Q: The target is the bacterial Trp operon repressor: MEDGWRKELIELFASAKTKVEIKELLSVLLTPKEYEELAKRWQIVKRLIEGVPQREIKKELGASIATVTRGSREIQYGNGTFQKFYKRLEVRQTR

The starting antibody Fv is: VH: QVQLQQSGPGLVKPSQTLSLTCTVAGGPVIKIGVLWSWIRQPAGKGLEWIGRINFNGRTWYNPSLKSRVTISVDTSKNQFSLRLSSVTAEDTAVYYCARDYRGDPGVFLRMDVWGKGTTVTVSS VL: AIRMTQSPSSLSASVGDRVTITCQASQDVNEDLNWYQQKPGKAPKLLIYVANTLHTGVPSRFSGSGFGTDFTFTISSLQPEDIATYYCQQLYYADLTFGQGTKLEIK

Backbone model:
Amino acid sequence: MEDGWRKELIELFASAKTKVEIKELLSVLLTPKEYEELAKRWQIVKRLIEGVPQREIKKELGASIATVTRGSREIQYGNGTFQKFYKRLEVRQTR
Amino acid sequence: QVQLQQSGPGLVKPSQTLSLTCTVAGGPVIKIGVLWSWIRQPAGKGLEWIGRINFNGRTWYNPSLKSRVTISVDTSKNQFSLRLSSVTAEDTAVYYCARDYRGDPGVFLRMDVWGKGTTVTVSS
Amino acid sequence: AIRMTQSPSSLSASVGDRVTITCQASQDVNEDLNWYQQKPGKAPKLLIYVANTLHTGVPSRFSGSGFGTDFTFTISSLQPEDIATYYCQQLYYADLTFGQGTKLEIK
């Protein structure tokens, strides 16, 4: 994959200024199934951060064990990124 | 780094409520990605997990104890606590508090910091 | 409730021996399996989490493996300070069950 393509994708998302624009980008770039899976990945990550057992996450979300396990391992590589955004979104919800 | 200091009575009468407290030093009791557990061990026997609480106040309890257990957090004292109601001689054990830490890497929970234990005897 | 069965319940080995302890779950726990060491009169100490990852500061002679229902804990060369009781724990199901323990002694 060319480095220029990844950089341009980052610039595309960084250019969005509103939630509506983000929704439009996700809807255009992703198939409905891809969009659903991406949304579910954040729901899995939130529950993993909260300490929900993987079996309970599977039941709550209807996710495969493989998807839940991959979410756990991928957080391992994020160096605190998901925890940062979890906190940022929790602050917005409590306002 | 984080240390756990246990307190609470060592002797409790049958039918009373056992109350134990664990004071967190070297870090806040409320922190994203951290949970707090209670574990017990009867003399000469294995470990039994009692329950845990997360930073949002959600609790999980051992099904065999669930009807009698409450775990809570007191942020003003930087503590978390265990209450076990209607105790009998079968509740005699060493009680441990522990940190369920997610830390780097990832969300793989592990009990990486333990209190020294409190010996609790249930006797008339 | 999920049961965790360790084998053997006790064993004796000589310094330098390779020691193997197994943990069997009654249902699939994926890789959510931790190992702890408890020396007499002391609190348990974490050795291994997520089946095969050594906790910080744990000597490399300790290792773990497994997935699903069958897990193995190994000490590659037993040292005198390894006298302890060893516990597995599953964290896949909400009841966070410990195994019954394996008592390790030096011959």

A: All structures and binding outcomes here are computational estimates, and none has been measured.

Q: Numbering each chain sequentially, with target residues unprefixed, the first step is H:Trp60 to His, H:Pro105 to Asn, H:Gly106 to Asn and L:Tyr93 to Trp. H:Trp60 covers Gly51, Val52 and Pro53, H:Pro105 has no stable contact, H:Gly106 grazes Ile75, and L:Tyr93 rests on Arg55. How does recognition change?

A: Predicted recognition worsens sharply, with no reliable binding pose. Losing tryptophan's broad ring may matter, but no mutation is isolated.

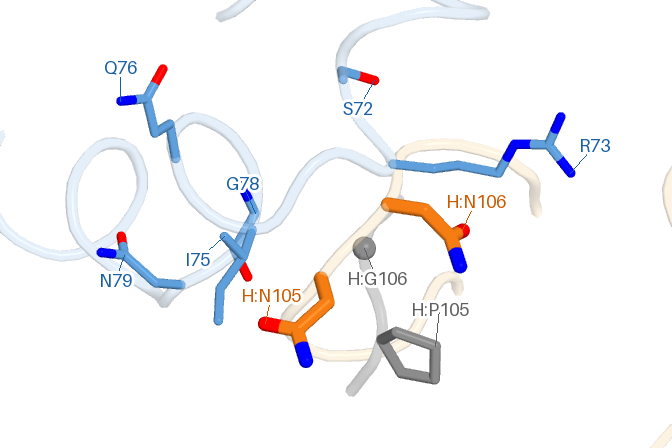
H:Pro105 to Asn and H:Gly106 to Asn near Ile75 and Gln76, with old side chains gray, new ones orange and target residues blue. Dashes in these pictures mark polar contacts in a single prediction; some don't hold up in repeat predictions, and the text doesn't count them.

Q: Is H:Leu109 to Ile with L:Tyr92 to Asn and L:Tyr93 to Lys worth pursuing? H:Leu109 brushes Gly51. Both tyrosines lie against Arg55, and L:Tyr92 also meets Gln54 and hydrogen-bonds to Arg55, backbone to backbone.

A: No, it is predicted to bind worse. Its placement is uncertain, though a lysine beside the positive Arg55 could be repelled.

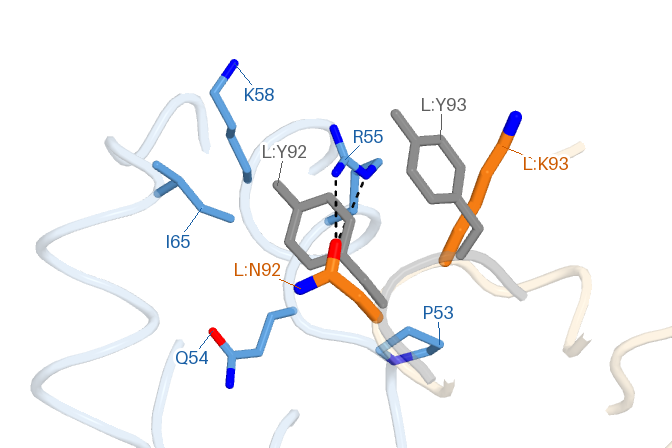
L:Tyr92 to Asn and L:Tyr93 to Lys near Gln54 and Arg55.

Q: Which way does binding move with H:Arg58 to Gly, H:Phe108 to Gly and L:Tyr92 to Pro? H:Arg58 forms a salt bridge with Glu56, H:Phe108 contacts Ser72 and Arg73, and L:Tyr92 holds Gln54 and Arg55.

A: Predicted binding stays about flat, so the start remains the running best. Both glycines lose their contacts and H:Val107 leaves Leu48, but L:Pro92 keeps the backbone bond. New contacts may compensate: H:Gly103 bonds to Gln83, and H:Pro105 settles against Val45 and Ile49.

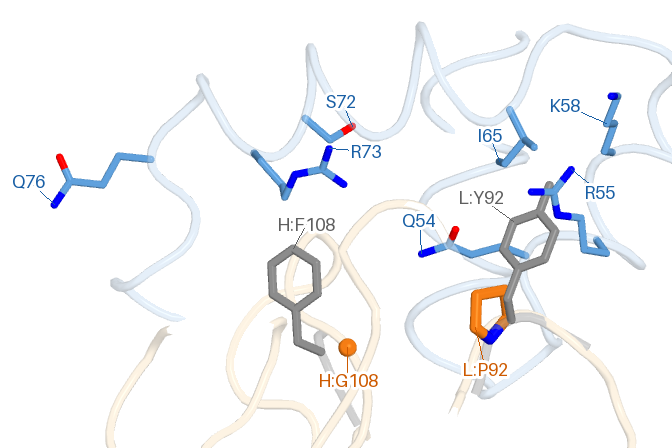
L:Tyr92 to Pro and H:Phe108 to Gly, with Gln54, Arg55, Ser72 and Arg73.

Q: H:Arg102, in CDR-H3, leans on Ile49. Rank H:Arg102 to Gln against the running best: which binds more strongly?

A: The variant is predicted to be stronger and becomes the running best. Glutamine keeps the Ile49 contact and hydrogen-bonds to the backbone of Leu48 and Ile49. Its shorter, neutral side chain probably places an amide well against this helix end.

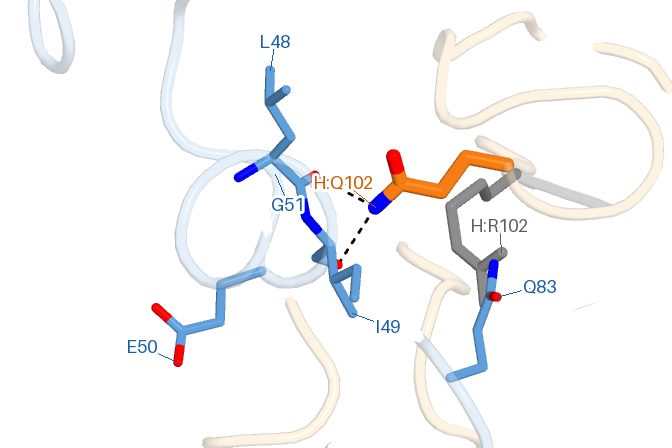
H:Arg102 to Gln beside Leu48 and Ile49.

Q: H:Arg52, in CDR-H2, hydrogen-bonds to the Gly51 backbone. How does H:Arg52 to Ser alter recognition?

A: Modelled recognition becomes much worse, and no dependable pose emerges. Serine is probably too short to fill arginine's space or support the neighbouring binder residues.

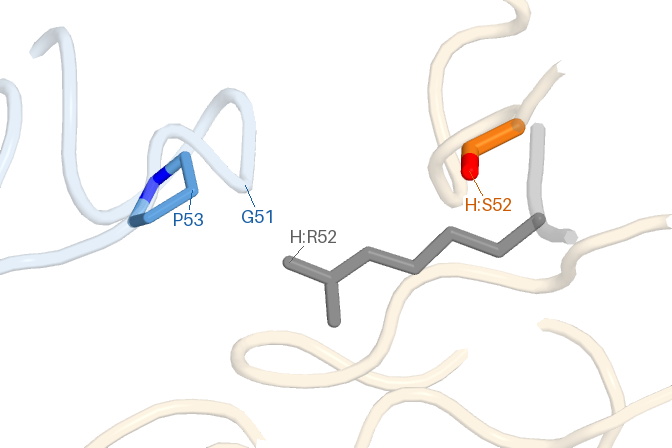
H:Arg52 to Ser near Gly51 and Pro53.

Q: H:Leu35, in CDR-H1, sits against Gly51. Is H:Leu35 to Tyr worth pursuing?

A: No, predicted binding is far weaker, without a trustworthy pose. Glycine lets the leucine approach the target's backbone closely, which may leave no room for an aromatic ring.

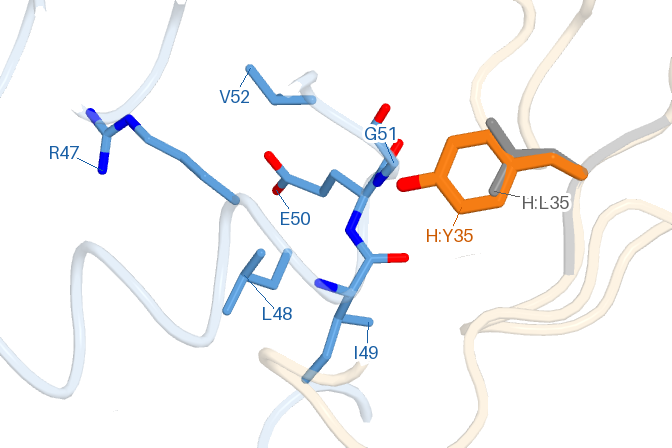
H:Leu35 to Tyr overlaid on the earlier pose, near Glu50, Gly51 and Val52.

Q: Where does binding go with H:Ile32 to Pro, H:Leu35 to Ala and L:Ala94 to Pro? H:Ile32 contacts Tyr86 and Lys87, H:Leu35 meets Gly51, and L:Ala94 skims Pro53.

A: Steeply downward, in the prediction. The complex is unresolved, but alanine may leave a gap over Gly51, and the prolines could distort their loops.

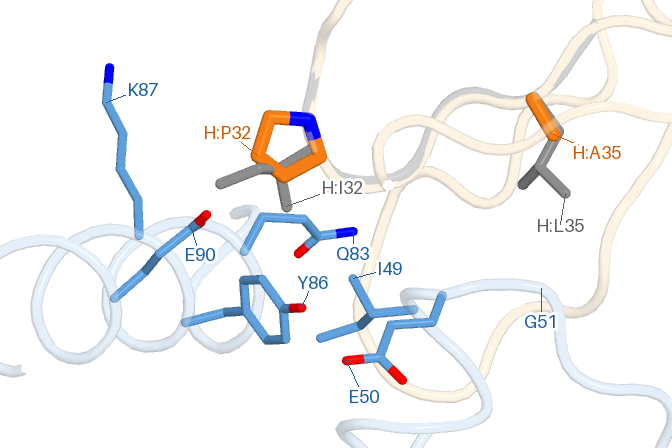
H:Ile32 to Pro and H:Leu35 to Ala overlaid on the earlier pose, near Gly51, Tyr86 and Lys87.

Q: Next come H:Ile32 to Met, H:Asn56 to Lys, H:Arg58 to Lys and L:Tyr93 to Ala. H:Ile32 touches Tyr86 and Lys87, H:Asn56 hydrogen-bonds to Tyr86, H:Arg58 pairs with Glu56, and L:Tyr93 rests on Arg55. Which is stronger, variant or running best?

A: The variant is computed to be stronger, and all four mutations carry forward. H:Met32 lies against Ile49, Gln83 and Tyr86. H:Lys56 forms salt bridges with Glu50 and Glu90, while H:Lys58 retains Glu56. L:Ala93 hardly reaches the target, but L:Gln27 gains a hydrogen bond to Arg55.

Charge pairing and flexible methionine packing plausibly help, though neither is tested alone. The gain comes despite H:Arg52 losing its Gly51 bond and H:Gln102 and H:Leu109 losing packing.

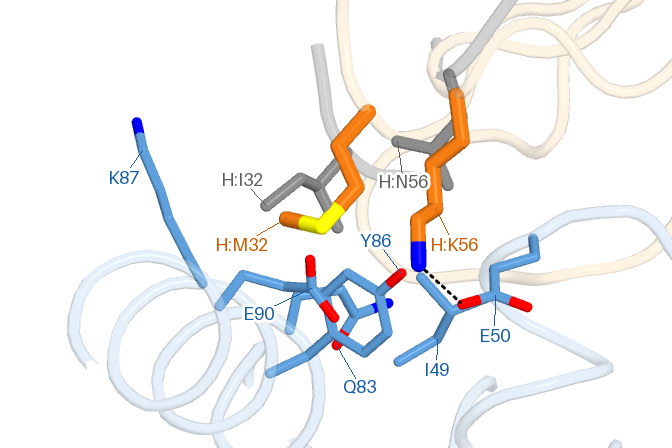
H:Ile32 to Met and H:Asn56 to Lys among Ile49, Glu50, Tyr86 and Glu90.

Q: How do H:Met32 to Ala, H:Asn54 to His and L:Asp32 to Gly affect recognition? H:Met32 has the packing just described, H:Asn54 hydrogen-bonds to the Glu50 backbone, and L:Asp32 grazes Gln54.

A: Predicted recognition deteriorates greatly, leaving no clear pose. Removing methionine's nonpolar surface or disturbing asparagine's bond could each contribute.

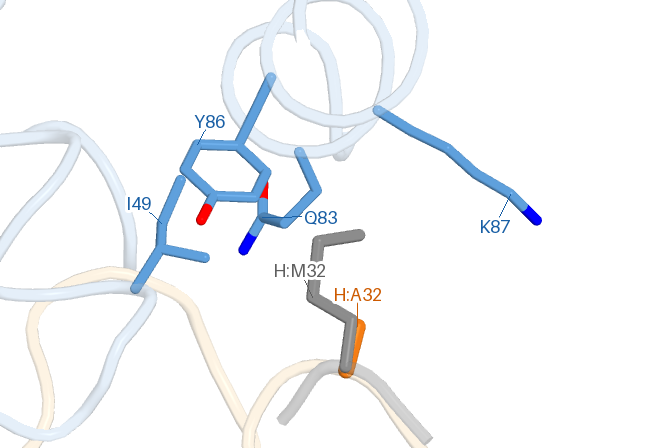
H:Met32 to Ala overlaid on the earlier pose, near Ile49, Gln83 and Tyr86.

Q: L:Ala94, in CDR-L3, lightly contacts Pro53 and Glu56. Is L:Ala94 to Ser worth pursuing?

A: Not for binding, which is predicted to be about unchanged, so alanine stays. Serine makes the same glancing contacts, and its hydroxyl apparently finds no steady partner.

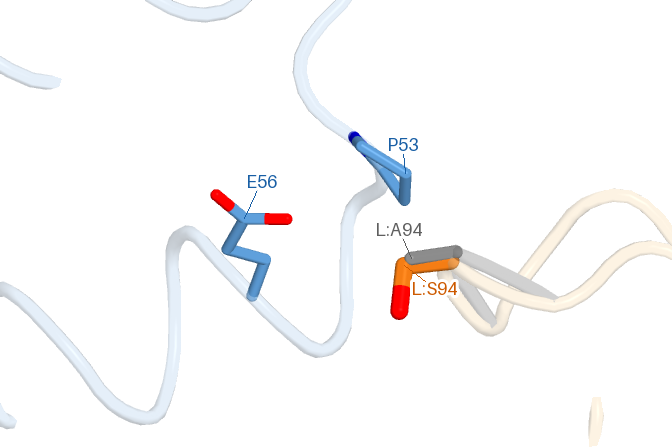
L:Ala94 to Ser beside Pro53 and Glu56.

Q: Which direction does binding take with H:Arg52 to Leu, H:Leu109 to Pro and L:Ala94 to Asn? The existing contacts are faint: H:Arg52 with Gly51 and Pro53, H:Leu109 with Gly51, and L:Ala94 with Pro53 and Glu56.

A: Computed binding falls a long way, and the pose is uncertain. Such light contacts don't explain the drop, so these residues may help shape the binder's loops.

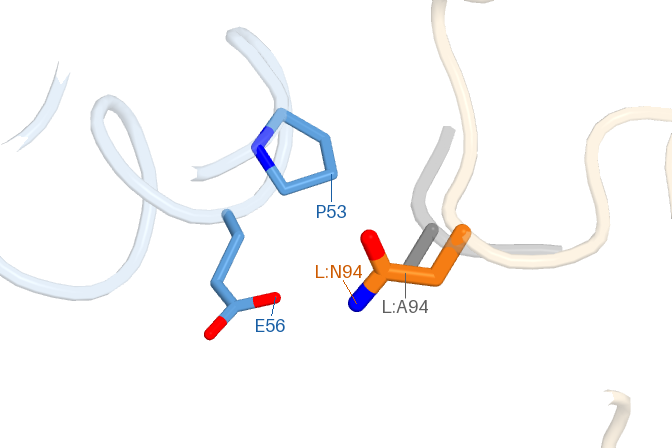
L:Ala94 to Asn overlaid on the earlier pose, near Pro53 and Glu56.

Q: How does H:Asn54 to Asp with L:Asp32 to Asn and L:Tyr92 to Lys rank? H:Asn54 bonds to the Glu50 backbone and L:Asp32 brushes Gln54. L:Tyr92 contacts Gln54, Arg55 and Ile65, besides making its backbone bond.

A: The running best is predicted to bind far more strongly, and the variant cannot be placed reliably. Aspartate lacks asparagine's hydrogen-bond donor and brings negative charge near Glu50, while lysine may repel Arg55. Either could be responsible.

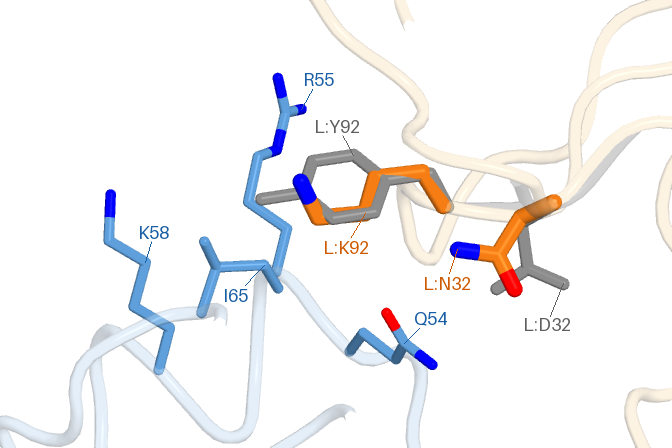
L:Tyr92 to Lys and L:Asp32 to Asn overlaid on the earlier pose, near Gln54, Arg55 and Ile65.

Q: What happens to recognition with H:Trp60 to Tyr, H:Phe108 to Val, H:Leu109 to Ile and L:Gln27 to Val? H:Trp60 spans Gly51 through Pro53 and bonds to Glu56. H:Phe108 meets Ser72 and Gln76, H:Leu109 skims Gly51, and L:Gln27 bonds to Arg55.

A: It is predicted to worsen greatly. H:Tyr60 keeps only Pro53, H:Val108 keeps only Gln76, and H:Ile109 still skims Gly51. L:Val27 loses Arg55 and H:Val107 leaves Ser72, although H:Arg52 regains its Gly51 bond. The smaller side chains probably cover too little of the target.

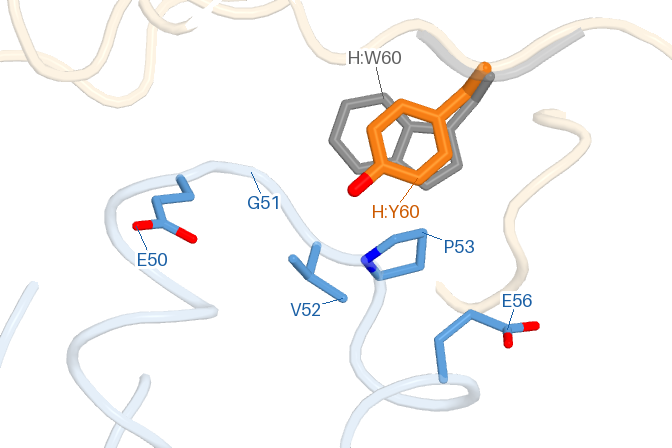
H:Trp60 to Tyr beside Gly51, Val52, Pro53 and Glu56.

Q: Are H:Leu35 to Phe, H:Asn54 to Phe and H:Pro105 to Met worth pursuing together? H:Leu35 sits on Gly51, H:Asn54 bonds to Glu50, and H:Pro105 grazes residues from Ile75 to Gln83.

A: No, expected binding is much poorer, with no settled pose. A ring replacing H:Leu35 may again crowd Gly51, and phenylalanine cannot supply the side-chain hydrogen bond of H:Asn54.

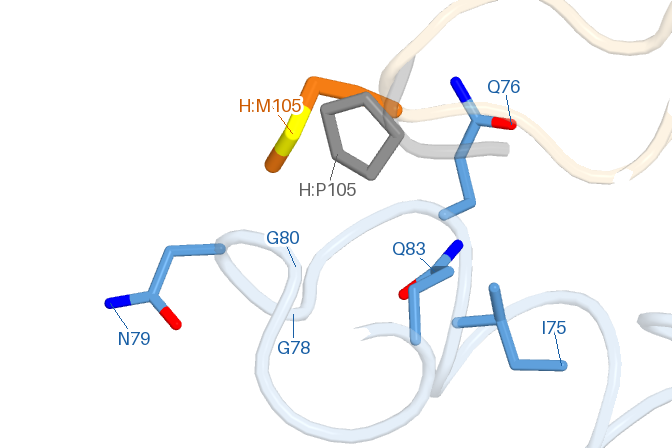
H:Pro105 to Met overlaid on the earlier pose, near Ile75, Gln76 and Gln83.

Q: Which way does binding move with H:Gly57 to Leu, L:Asp32 to Ala and L:Ala94 to Ser? H:Gly57 has no lasting contact, L:Asp32 brushes Gln54, and L:Ala94 skims Pro53 and Glu56.

A: Upward, by prediction, making this the running best. L:Ser94 now hydrogen-bonds to Glu56, and H:Leu109 closes against Gly51. H:Leu57 makes no stable contact, and L:Ala32 only brushes Gln54. Since the serine alone changes little, its companions probably contribute, perhaps by adjusting the loops.

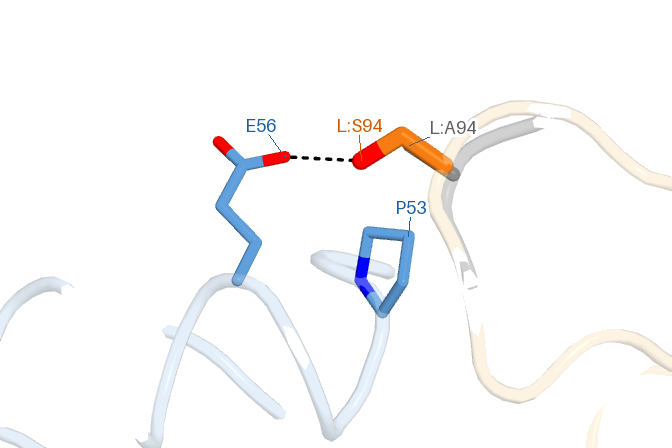
L:Ala94 to Ser with Pro53 and Glu56.

Q: Which design is best overall?

A: The one just reached: VH: QVQLQQSGPGLVKPSQTLSLTCTVAGGPVIKMGVLWSWIRQPAGKGLEWIGRINFKLKTWYNPSLKSRVTISVDTSKNQFSLRLSSVTAEDTAVYYCARDYQGDPGVFLRMDVWGKGTTVTVSS VL: AIRMTQSPSSLSASVGDRVTITCQASQDVNEALNWYQQKPGKAPKLLIYVANTLHTGVPSRFSGSGFGTDFTFTISSLQPEDIATYYCQQLYASDLTFGQGTKLEIK

It carries H:Ile32 to Met, H:Asn56 to Lys, H:Gly57 to Leu, H:Arg58 to Lys, H:Arg102 to Gln, L:Asp32 to Ala, L:Tyr93 to Ala and L:Ala94 to Ser. It is predicted to bind far better than the start, with moderate confidence in the modelled interface.

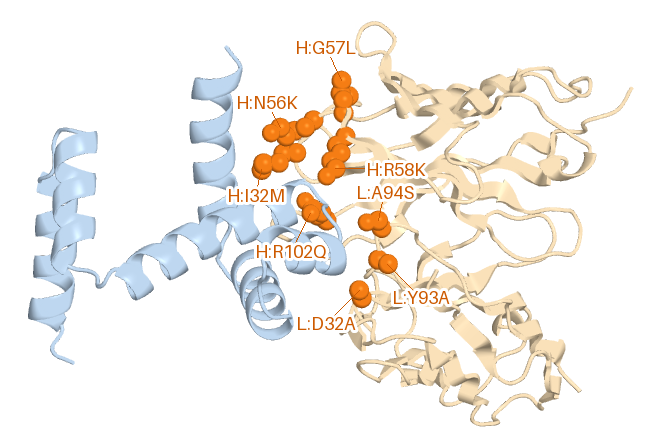
The whole final complex, with the target pale blue, the binder pale orange and side chains that differ from the start as orange spheres.

Q: What does this target want from a binder?

A: The predictions favor a close fit around Leu48 through Pro53. That means leucine at H:35, broad aromatics at H:55 and H:60, and amides at H:54 and H:102 that bond to the target's backbone. Only the benefit of H:Gln102 is shown by a lone mutation.

Around that core, they favor a flexible nonpolar side chain at H:32 against Tyr86, and positive charges at H:56 and H:58 facing Glu50, Glu90 and Glu56. H:Val107 and H:Phe108 cover the helix around Ser72, while L:Tyr92, L:Gln27 and L:Asp95 engage Arg55.

They argue against an aromatic ring at H:35 and against replacing H:Arg52, however slight its contacts look. With less certainty, because those mutations come in groups, they also discourage shrinking H:Trp60, replacing H:Asn54 or putting lysine beside Arg55.